The target is a lipocalin from ticks of the subfamily Rhipicephalinae: MREKHFFVAAVFATIITTAYCSCSSGCSVYNLYIQDFFNTSEPVWVYNSTATTMQGCKVDVLSGIVGKTISFQRRYIQGNRTVRESLTGLIGTDLDTIYINTGGSSCQKEKLLYFSYDHQCAVLEVTMPNSCRTPHYELRLRNSSVSAPPLYECQQKFISYHGAGHRVYANDCQRILGPGCQQAHPCYNG

The starting design is a 66-residue minibinder: MKRELTEREREQVRWTRTNYIRSKRILEGARRRAEREGGDSARHTAEFAERFFRDAEADYRAALRL

Folding the sequences together gives this model.
Amino acid sequence: MREKHFFVAAVFATIITTAYCSCSSGCSVYNLYIQDFFNTSEPVWVYNSTATTMQGCKVDVLSGIVGKTISFQRRYIQGNRTVRESLTGLIGTDLDTIYINTGGSSCQKEKLLYFSYDHQCAVLEVTMPNSCRTPHYELRLRNSSVSAPPLYECQQKFISYHGAGHRVYANDCQRILGPGCQQAHPCYNG
Amino acid sequence: MKRELTEREREQVRWTRTNYIRSKRILEGARRRAEREGGDSARHTAEFAERFFRDAEADYRAALRL
Repeated sequence: MREKHFFVAAVFATIITTAYCSCSSGCSVYNLYIQDFFNTSEPVWVYNSTATTMQGCKVDVLSGIVGKTISFQRRYIQGNRTVRESLTGLIGTDLDTIYINTGGSSCQKEKLLYFSYDHQCAVLEVTMPNSCRTPHYELRLRNSSVSAPPLYECQQKFISYHGAGHRVYANDCQRILGPGCQQAHPCYNG
Repeated sequence: MKRELTEREREQVRWTRTNYIRSKRILEGARRRAEREGGDSARHTAEFAERFFRDAEADYRAALRL
């Protein structure tokens, strides 16, 4: 008798305590959907990064979303080159992760760790093919928010994962979006 | 009346100061590399590091109300 009236509650208490609260204890549902982060017409900039490589002015522009497939354009400056990539990503079963340009065995992925309520900034964990075991972290802002310091809550979330990293955006980065840099190959307009 | 900074304001000062200090160190390193190597890649890296530094400095000065 005792086991029956608690077997569902015990399972729920162990597994669903954070999800099955009657909201009297400040229940939070942390549903991080990377599709919602990518689903914008705004350019999305990397503002701060913990990566050791100097990739500046990194920006993503959505091309389209079909089912679990996200297509986007990525640009960044490295050395004297403007790099342009047409990328496709597949949303993982956890829905907070996108696997980018995978040939099935690639470890290139991005995981959404925090997404602000107003959808203006996010924190991502980034794993690159040449650093599968050593991810880095990016603070990303939508273009409409990038001319001011990031929202306080987003700054604090970013710092909590690895520290402040370094700034990789400046207002001058806006020039990388110009028409002369729309080619599929890297832009070398110095 | 003197105003005490809120915790949010103190965190903003720390954030902007950290970005300023780090961007300055990165710029100094990029400049030393450009002097040693002399190539276009190293020079452009230093130029972009300077742009990031200037924006980080402006943010820090704004946080200090300079």

Two binder helices cover the site. On helix 1, Trp15 lies in a largely hydrophobic patch that includes target Leu139, Phe158 and Ile159. Nearby, binder Arg8 forms a salt bridge with target Glu153, while binder Gln12 and Asn19 make hydrogen bonds. Helix 2 mostly meets loops. Its Phe48 rests against target Cys57 and Ile77, its Phe52 lies along the target segment from Arg167 to Ala170, and its charged side chains pair with target Arg167 and Asp172.

All structures and effects on binding here are computational predictions, not measurements. Each variant carries one swap and is compared with the baseline, the best design so far.

## Variant 1: Q12F

When Q12F is introduced, the complex is predicted to be much weaker. Binder Gln12 hydrogen-bonds to target Gln155, and phenylalanine replaces its flexible amide with a rigid, nonpolar ring. The variant has no reliable modelled position on the target, so crowding by the ring is only a possible explanation.

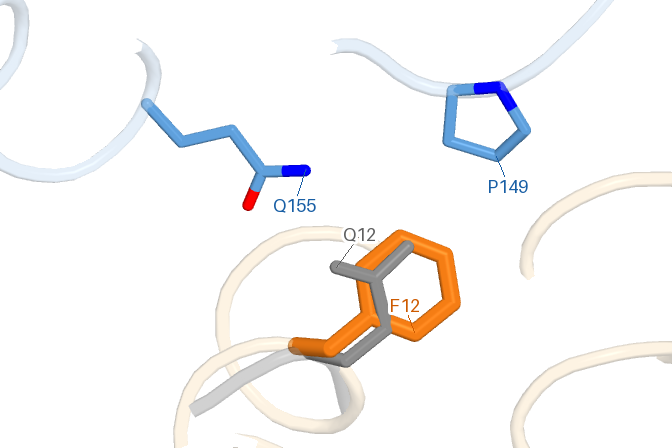
Q12F overlaid on the baseline pose, with the old side chain in gray, the new one in orange, and target Pro149 and Gln155 in blue. Each close-up shows one of several predicted models, with close polar atoms joined by dashes; the description keeps to bonds found in a majority of the models.

## Variant 2: Q12W

The aromatic swap Q12W in the binder greatly weakens predicted binding. Again, no dependable complex emerges. Tryptophan can donate a hydrogen bond, yet it fails as phenylalanine does, which suggests that bulk beside target Gln155 is the shared problem.

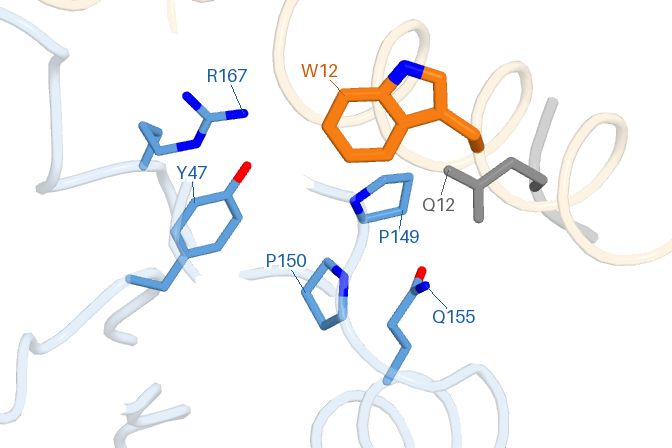
Q12W with nearby target residues, including Pro149, Pro150 and Gln155.

## Variant 3: N19T

Relative to the baseline, N19T is expected to be highly detrimental to binding. Binder Asn19 hydrogen-bonds to Asn48 on a target strand, and with threonine the binder's placement becomes uncertain. Threonine is polar too, but its hydroxyl sits closer to the backbone and may not reach the same partner.

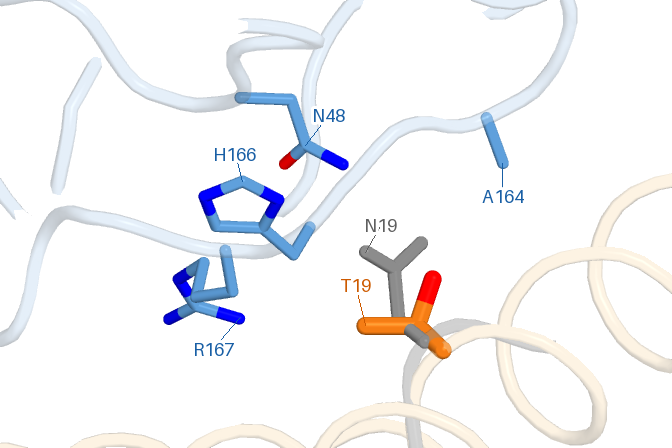
N19T overlaid on the baseline pose, near target Asn48, Ala164, His166 and Arg167.

## Variant 4: A56E

The A56E variant is dropped, as it is predicted to bind far worse. Ala56, on binder helix 2, only grazes target Arg167. Glutamate offers that arginine a complementary charge, but the variant yields no trustworthy pose. There may be too little room for the longer side chain.

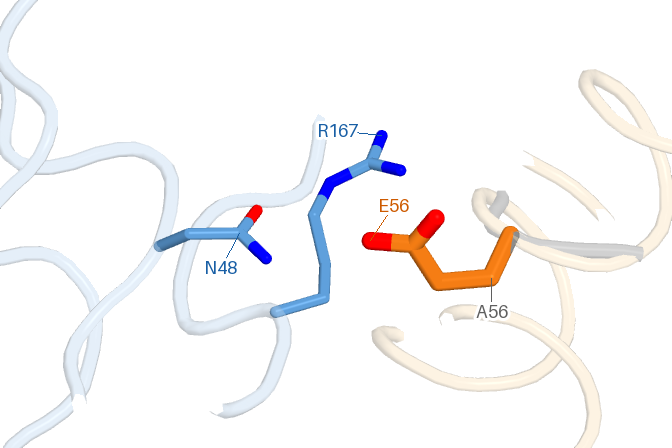
A56E overlaid on the baseline pose, with target Asn48 and Arg167.

## Variant 5: F52W

With F52W in place, the modelled complex is far weaker. Binder Phe52 fits against target Met54, Gly56 and the loop from Arg167 to Ala170. The larger indole plausibly overfills this space, although the variant cannot be placed well enough to show its contacts.

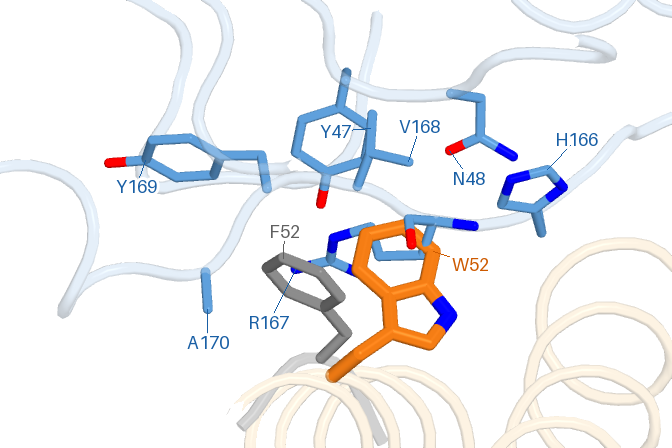
F52W overlaid on the baseline pose, beside the target stretch from His166 to Ala170.

## Variant 6: R22T

The helix 1 swap R22T in the binder strengthens predicted binding. Binder Arg22 only skims target Gly163, Ala164 and Gly165, whereas Thr22 hydrogen-bonds to the backbone of Gly165. Glycine leaves its backbone accessible, and a short hydroxyl side chain can engage it with little loss of freedom, which may explain the gain. R22T joins the baseline.

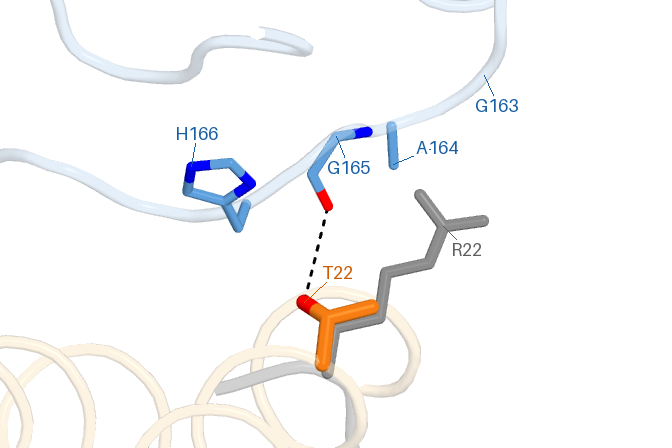
R22T beside target Gly163, Ala164, Gly165 and His166.

## Variant 7: Q12N

Against the new baseline, Q12N is expected to be neutral for binding. Binder Gln12 now touches target Pro149 as well as bonding to Gln155, and the shorter asparagine keeps only the proline contact. Binder Trp15 also trades target Phe158 for Pro150. The hydrogen bond appears dispensable, but with no gain, Gln12 stays.

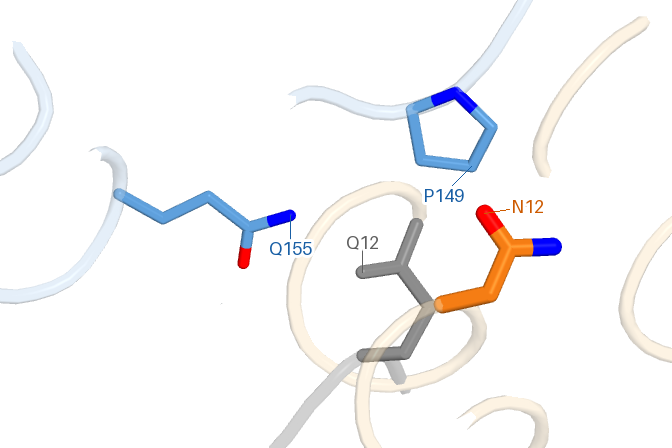
Q12N with target Pro149 and Gln155.

## Variant 8: Q12T

The Q12T variant brings neither gain nor loss in predicted binding and is set aside. Like asparagine, threonine stays against target Pro149 and gives up the bond to Gln155, with the same shift at binder Trp15. The aromatic swaps here therefore probably suffer more from their size than from losing that bond.

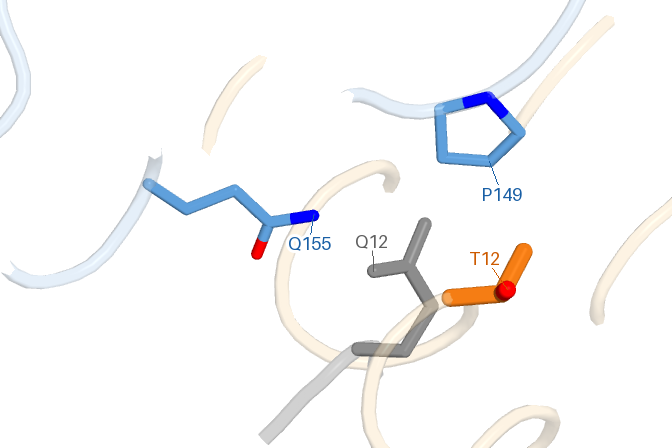
Q12T with target Pro149 and Gln155.

## Variant 9: W15L

When W15L is introduced, the computed complex is much weaker. In the baseline, binder Trp15 spans target Asn48, Leu139, Gln155, Phe158 and Ile159. With leucine, no convincing binding mode remains. Hydrophobicity alone seems insufficient, and this patch probably needs the broad face of the indole.

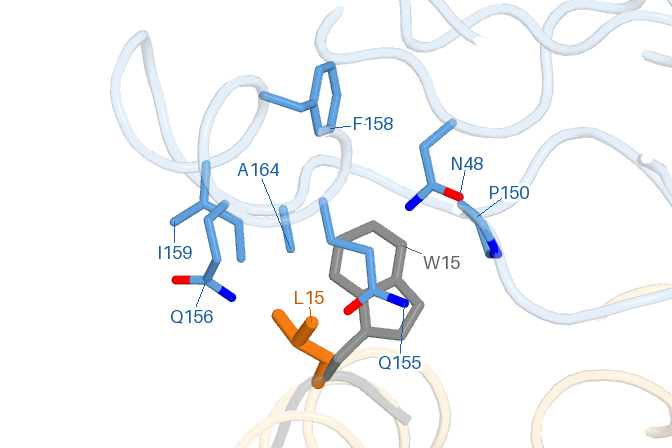
W15L overlaid on the baseline pose, among target residues including Asn48, Gln155, Phe158 and Ile159.

## Variant 10: A56Y

The small-to-aromatic swap A56Y in the binder sharply weakens predicted binding. Alanine's light touch on target Arg167 gives way to an uncertain complex. Tyrosine and glutamate differ chemically but are both much larger than alanine, which again points to limited space.

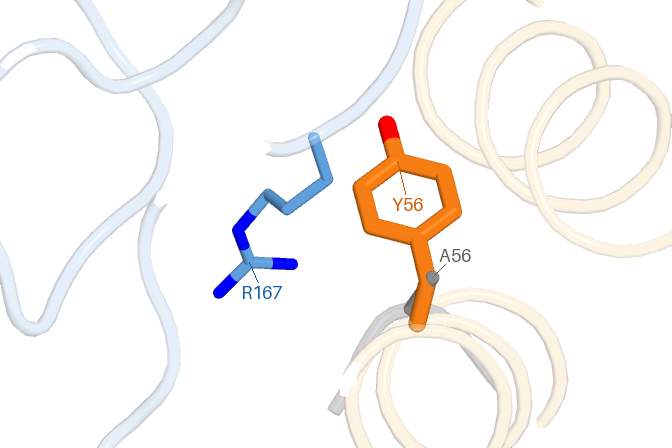
A56Y beside target Arg167.

## Variant 11: H44L

Relative to the baseline, H44L is predicted to be detrimental to binding. Both histidine and leucine at this helix 2 position rest on target Asn80, and the small contact shifts elsewhere do not explain the loss. A polar side chain may simply be a better neighbour for the asparagine's amide.

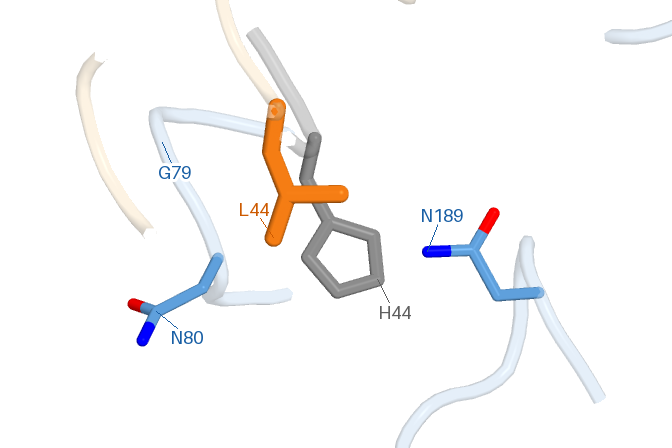
H44L with target Gly79, Asn80 and Asn189.

## Variant 12: A56D

The A56D variant is dropped, with far worse predicted binding. Binder Asp56 does form a salt bridge with target Arg167, and binder Asp55 gains one too. However, binder Thr22 loses its bond to target Gly165, and binder Phe52 loses contact with target Cys57. Accommodating more than alanine may shift the binder at a cost that new charge pairs cannot repay.

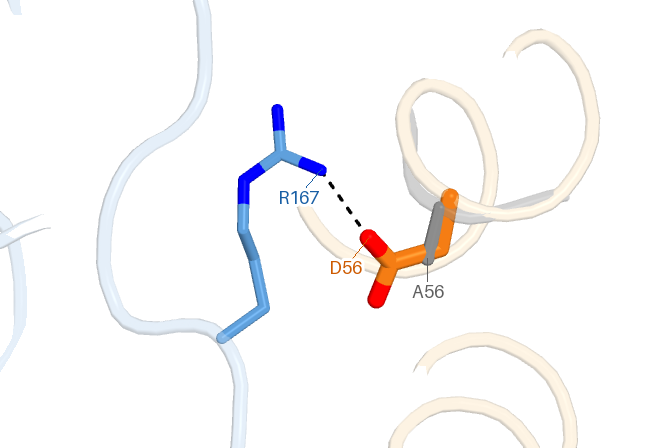
A56D beside target Arg167.

## Variant 13: S41Y

With S41Y introduced, the modelled complex is about as tight as before. Binder Ser41 lies at the edge of the site, just brushing target Gly79 and Asn80. Tyrosine settles against Gly79, while helix 1 gains and loses some packing. Extra surface at this rim seems to add little, and Ser41 stays.

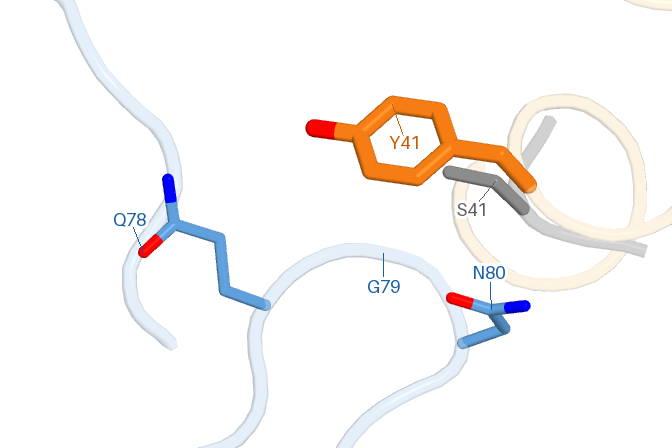
S41Y near target Gln78, Gly79 and Asn80.

## Variant 14: H44R

The helix 2 swap H44R in the binder leaves predicted binding essentially as it is. Arginine keeps the contact with target Asn80, which also gains a hydrogen bond from binder Asp40. Taken with H44L, this suggests that polarity matters more here than exact shape. The baseline retains His44.

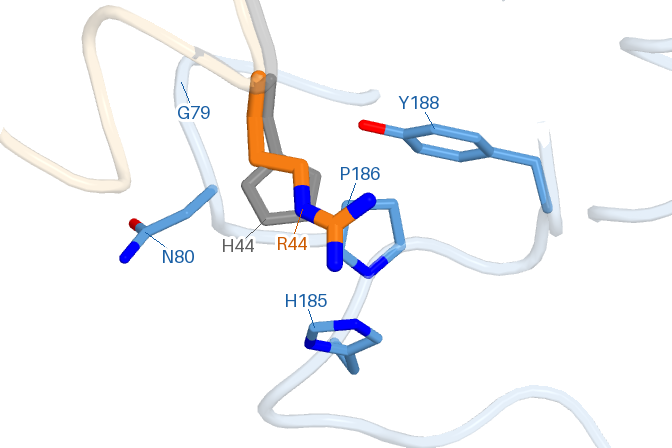
H44R with target Gly79, Asn80, His185, Pro186 and Tyr188.

## Variant 15: R51A

Compared with the baseline, R51A is expected to harm binding. Binder Arg51 forms a salt bridge with target Asp172 but also sits near the positive target Arg175. Alanine removes both interactions and hardly reaches the target, and binder Thr22 loses its bond to the target backbone. These losses apparently outweigh any relief from repulsion.

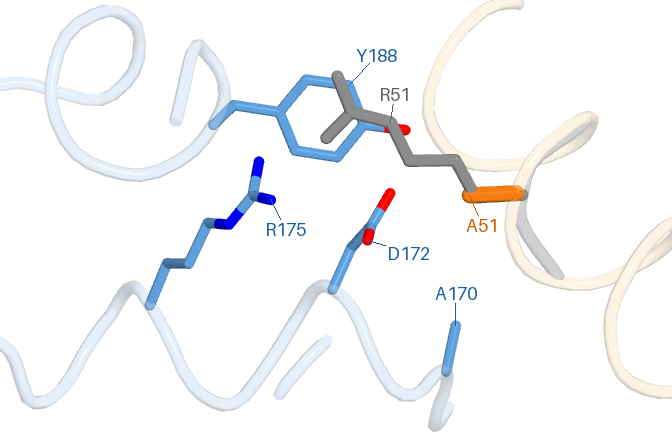
R51A with target Ala170, Asp172, Arg175 and Tyr188.

## Variant 16: E11G

The E11G variant is a keeper, predicted to bind better. Binder Glu11 leans on target Tyr152, whereas glycine makes little contact, and binder Trp15 picks up target Pro150. Removing the side chain may let helix 1 seat better, but glycine usually destabilizes helices, and the contacts do not fully explain the gain. The baseline now carries R22T and E11G.

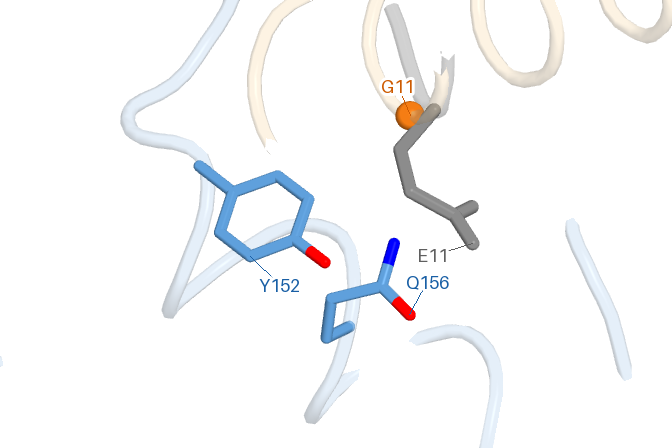
E11G near target Tyr152 and Gln156.

## Variant 17: E7D

When E7D is introduced, the complex is predicted to be weaker. Binder Glu7 hydrogen-bonds to target Tyr152, which aspartate scarcely reaches. The charge is unchanged, so the likely cause is a side chain shorter by one methylene group. Glu7 stays.

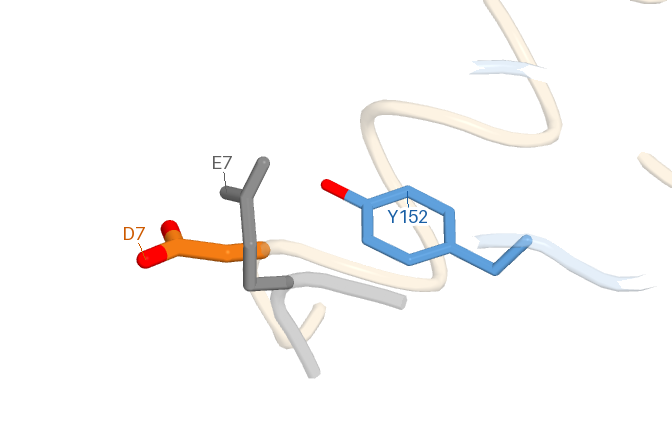
E7D beside target Tyr152.

## Variant 18: F52V

The aromatic-to-aliphatic swap F52V in the binder strengthens predicted binding and is kept. Valine gives up phenylalanine's broad contacts and rests on target Arg167. Binder Phe48 takes over the contacts with target Gly56 and Val168, and binder Asp40 gains a hydrogen bond to target Asn80. Together with F52W, this suggests that less bulk at position 52 lets helix 2 fit the loops better.

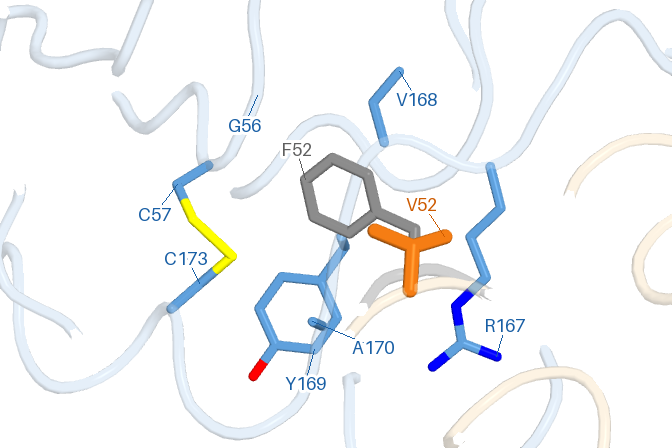
F52V with target Gly56, Cys57, Cys173 and the stretch from Arg167 to Ala170.

## What this target wants

The best design overall combines E11G, R22T and F52V, and it is predicted to bind far better than the start, with a confidently modelled interface.

Its sequence is: MKRELTERERGQVRWTRTNYITSKRILEGARRRAEREGGDSARHTAEFAERVFRDAEADYRAALRL

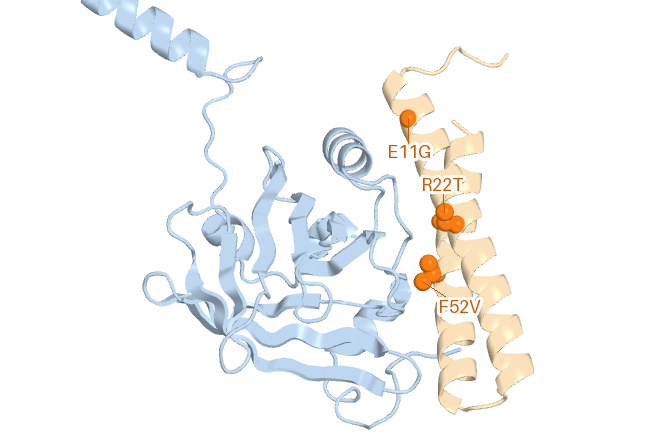
The final complex, with the target in pale blue, the binder in pale orange, and the swaps E11G, R22T and F52V as orange spheres.

On binder helix 1, the predictions favor tryptophan at position 15, covering the hydrophobic patch around target Leu139, Phe158 and Ile159. Around it they favor polar side chains of suitable reach: Glu7 for target Tyr152, Asn19 for target Asn48, and Thr22 by the target's Gly165 loop, although the Thr22 hydrogen bond is not evident in the final model. Position 11 does better with glycine than with glutamate, and position 12 accepts glutamine, asparagine or threonine.

On binder helix 2, they favor Arg51 paired with target Asp172, a polar residue at 44 beside target Asn80, a compact valine at 52 and alanine at 56. Binder Phe48 supplies hydrophobic packing, and Arg8, Ile26, Asp55 and Asp59 also contact the target, but no variant tests their importance.

The predictions argue against aromatic rings at binder position 12, tryptophan at 52, leucine at 44, and larger side chains at 56, even those with a complementary charge. They also disfavor trimming Glu7, Trp15, Asn19 or Arg51. Overall, they favor keeping the reach of these side chains while limiting bulk beside the target's Arg167 loop.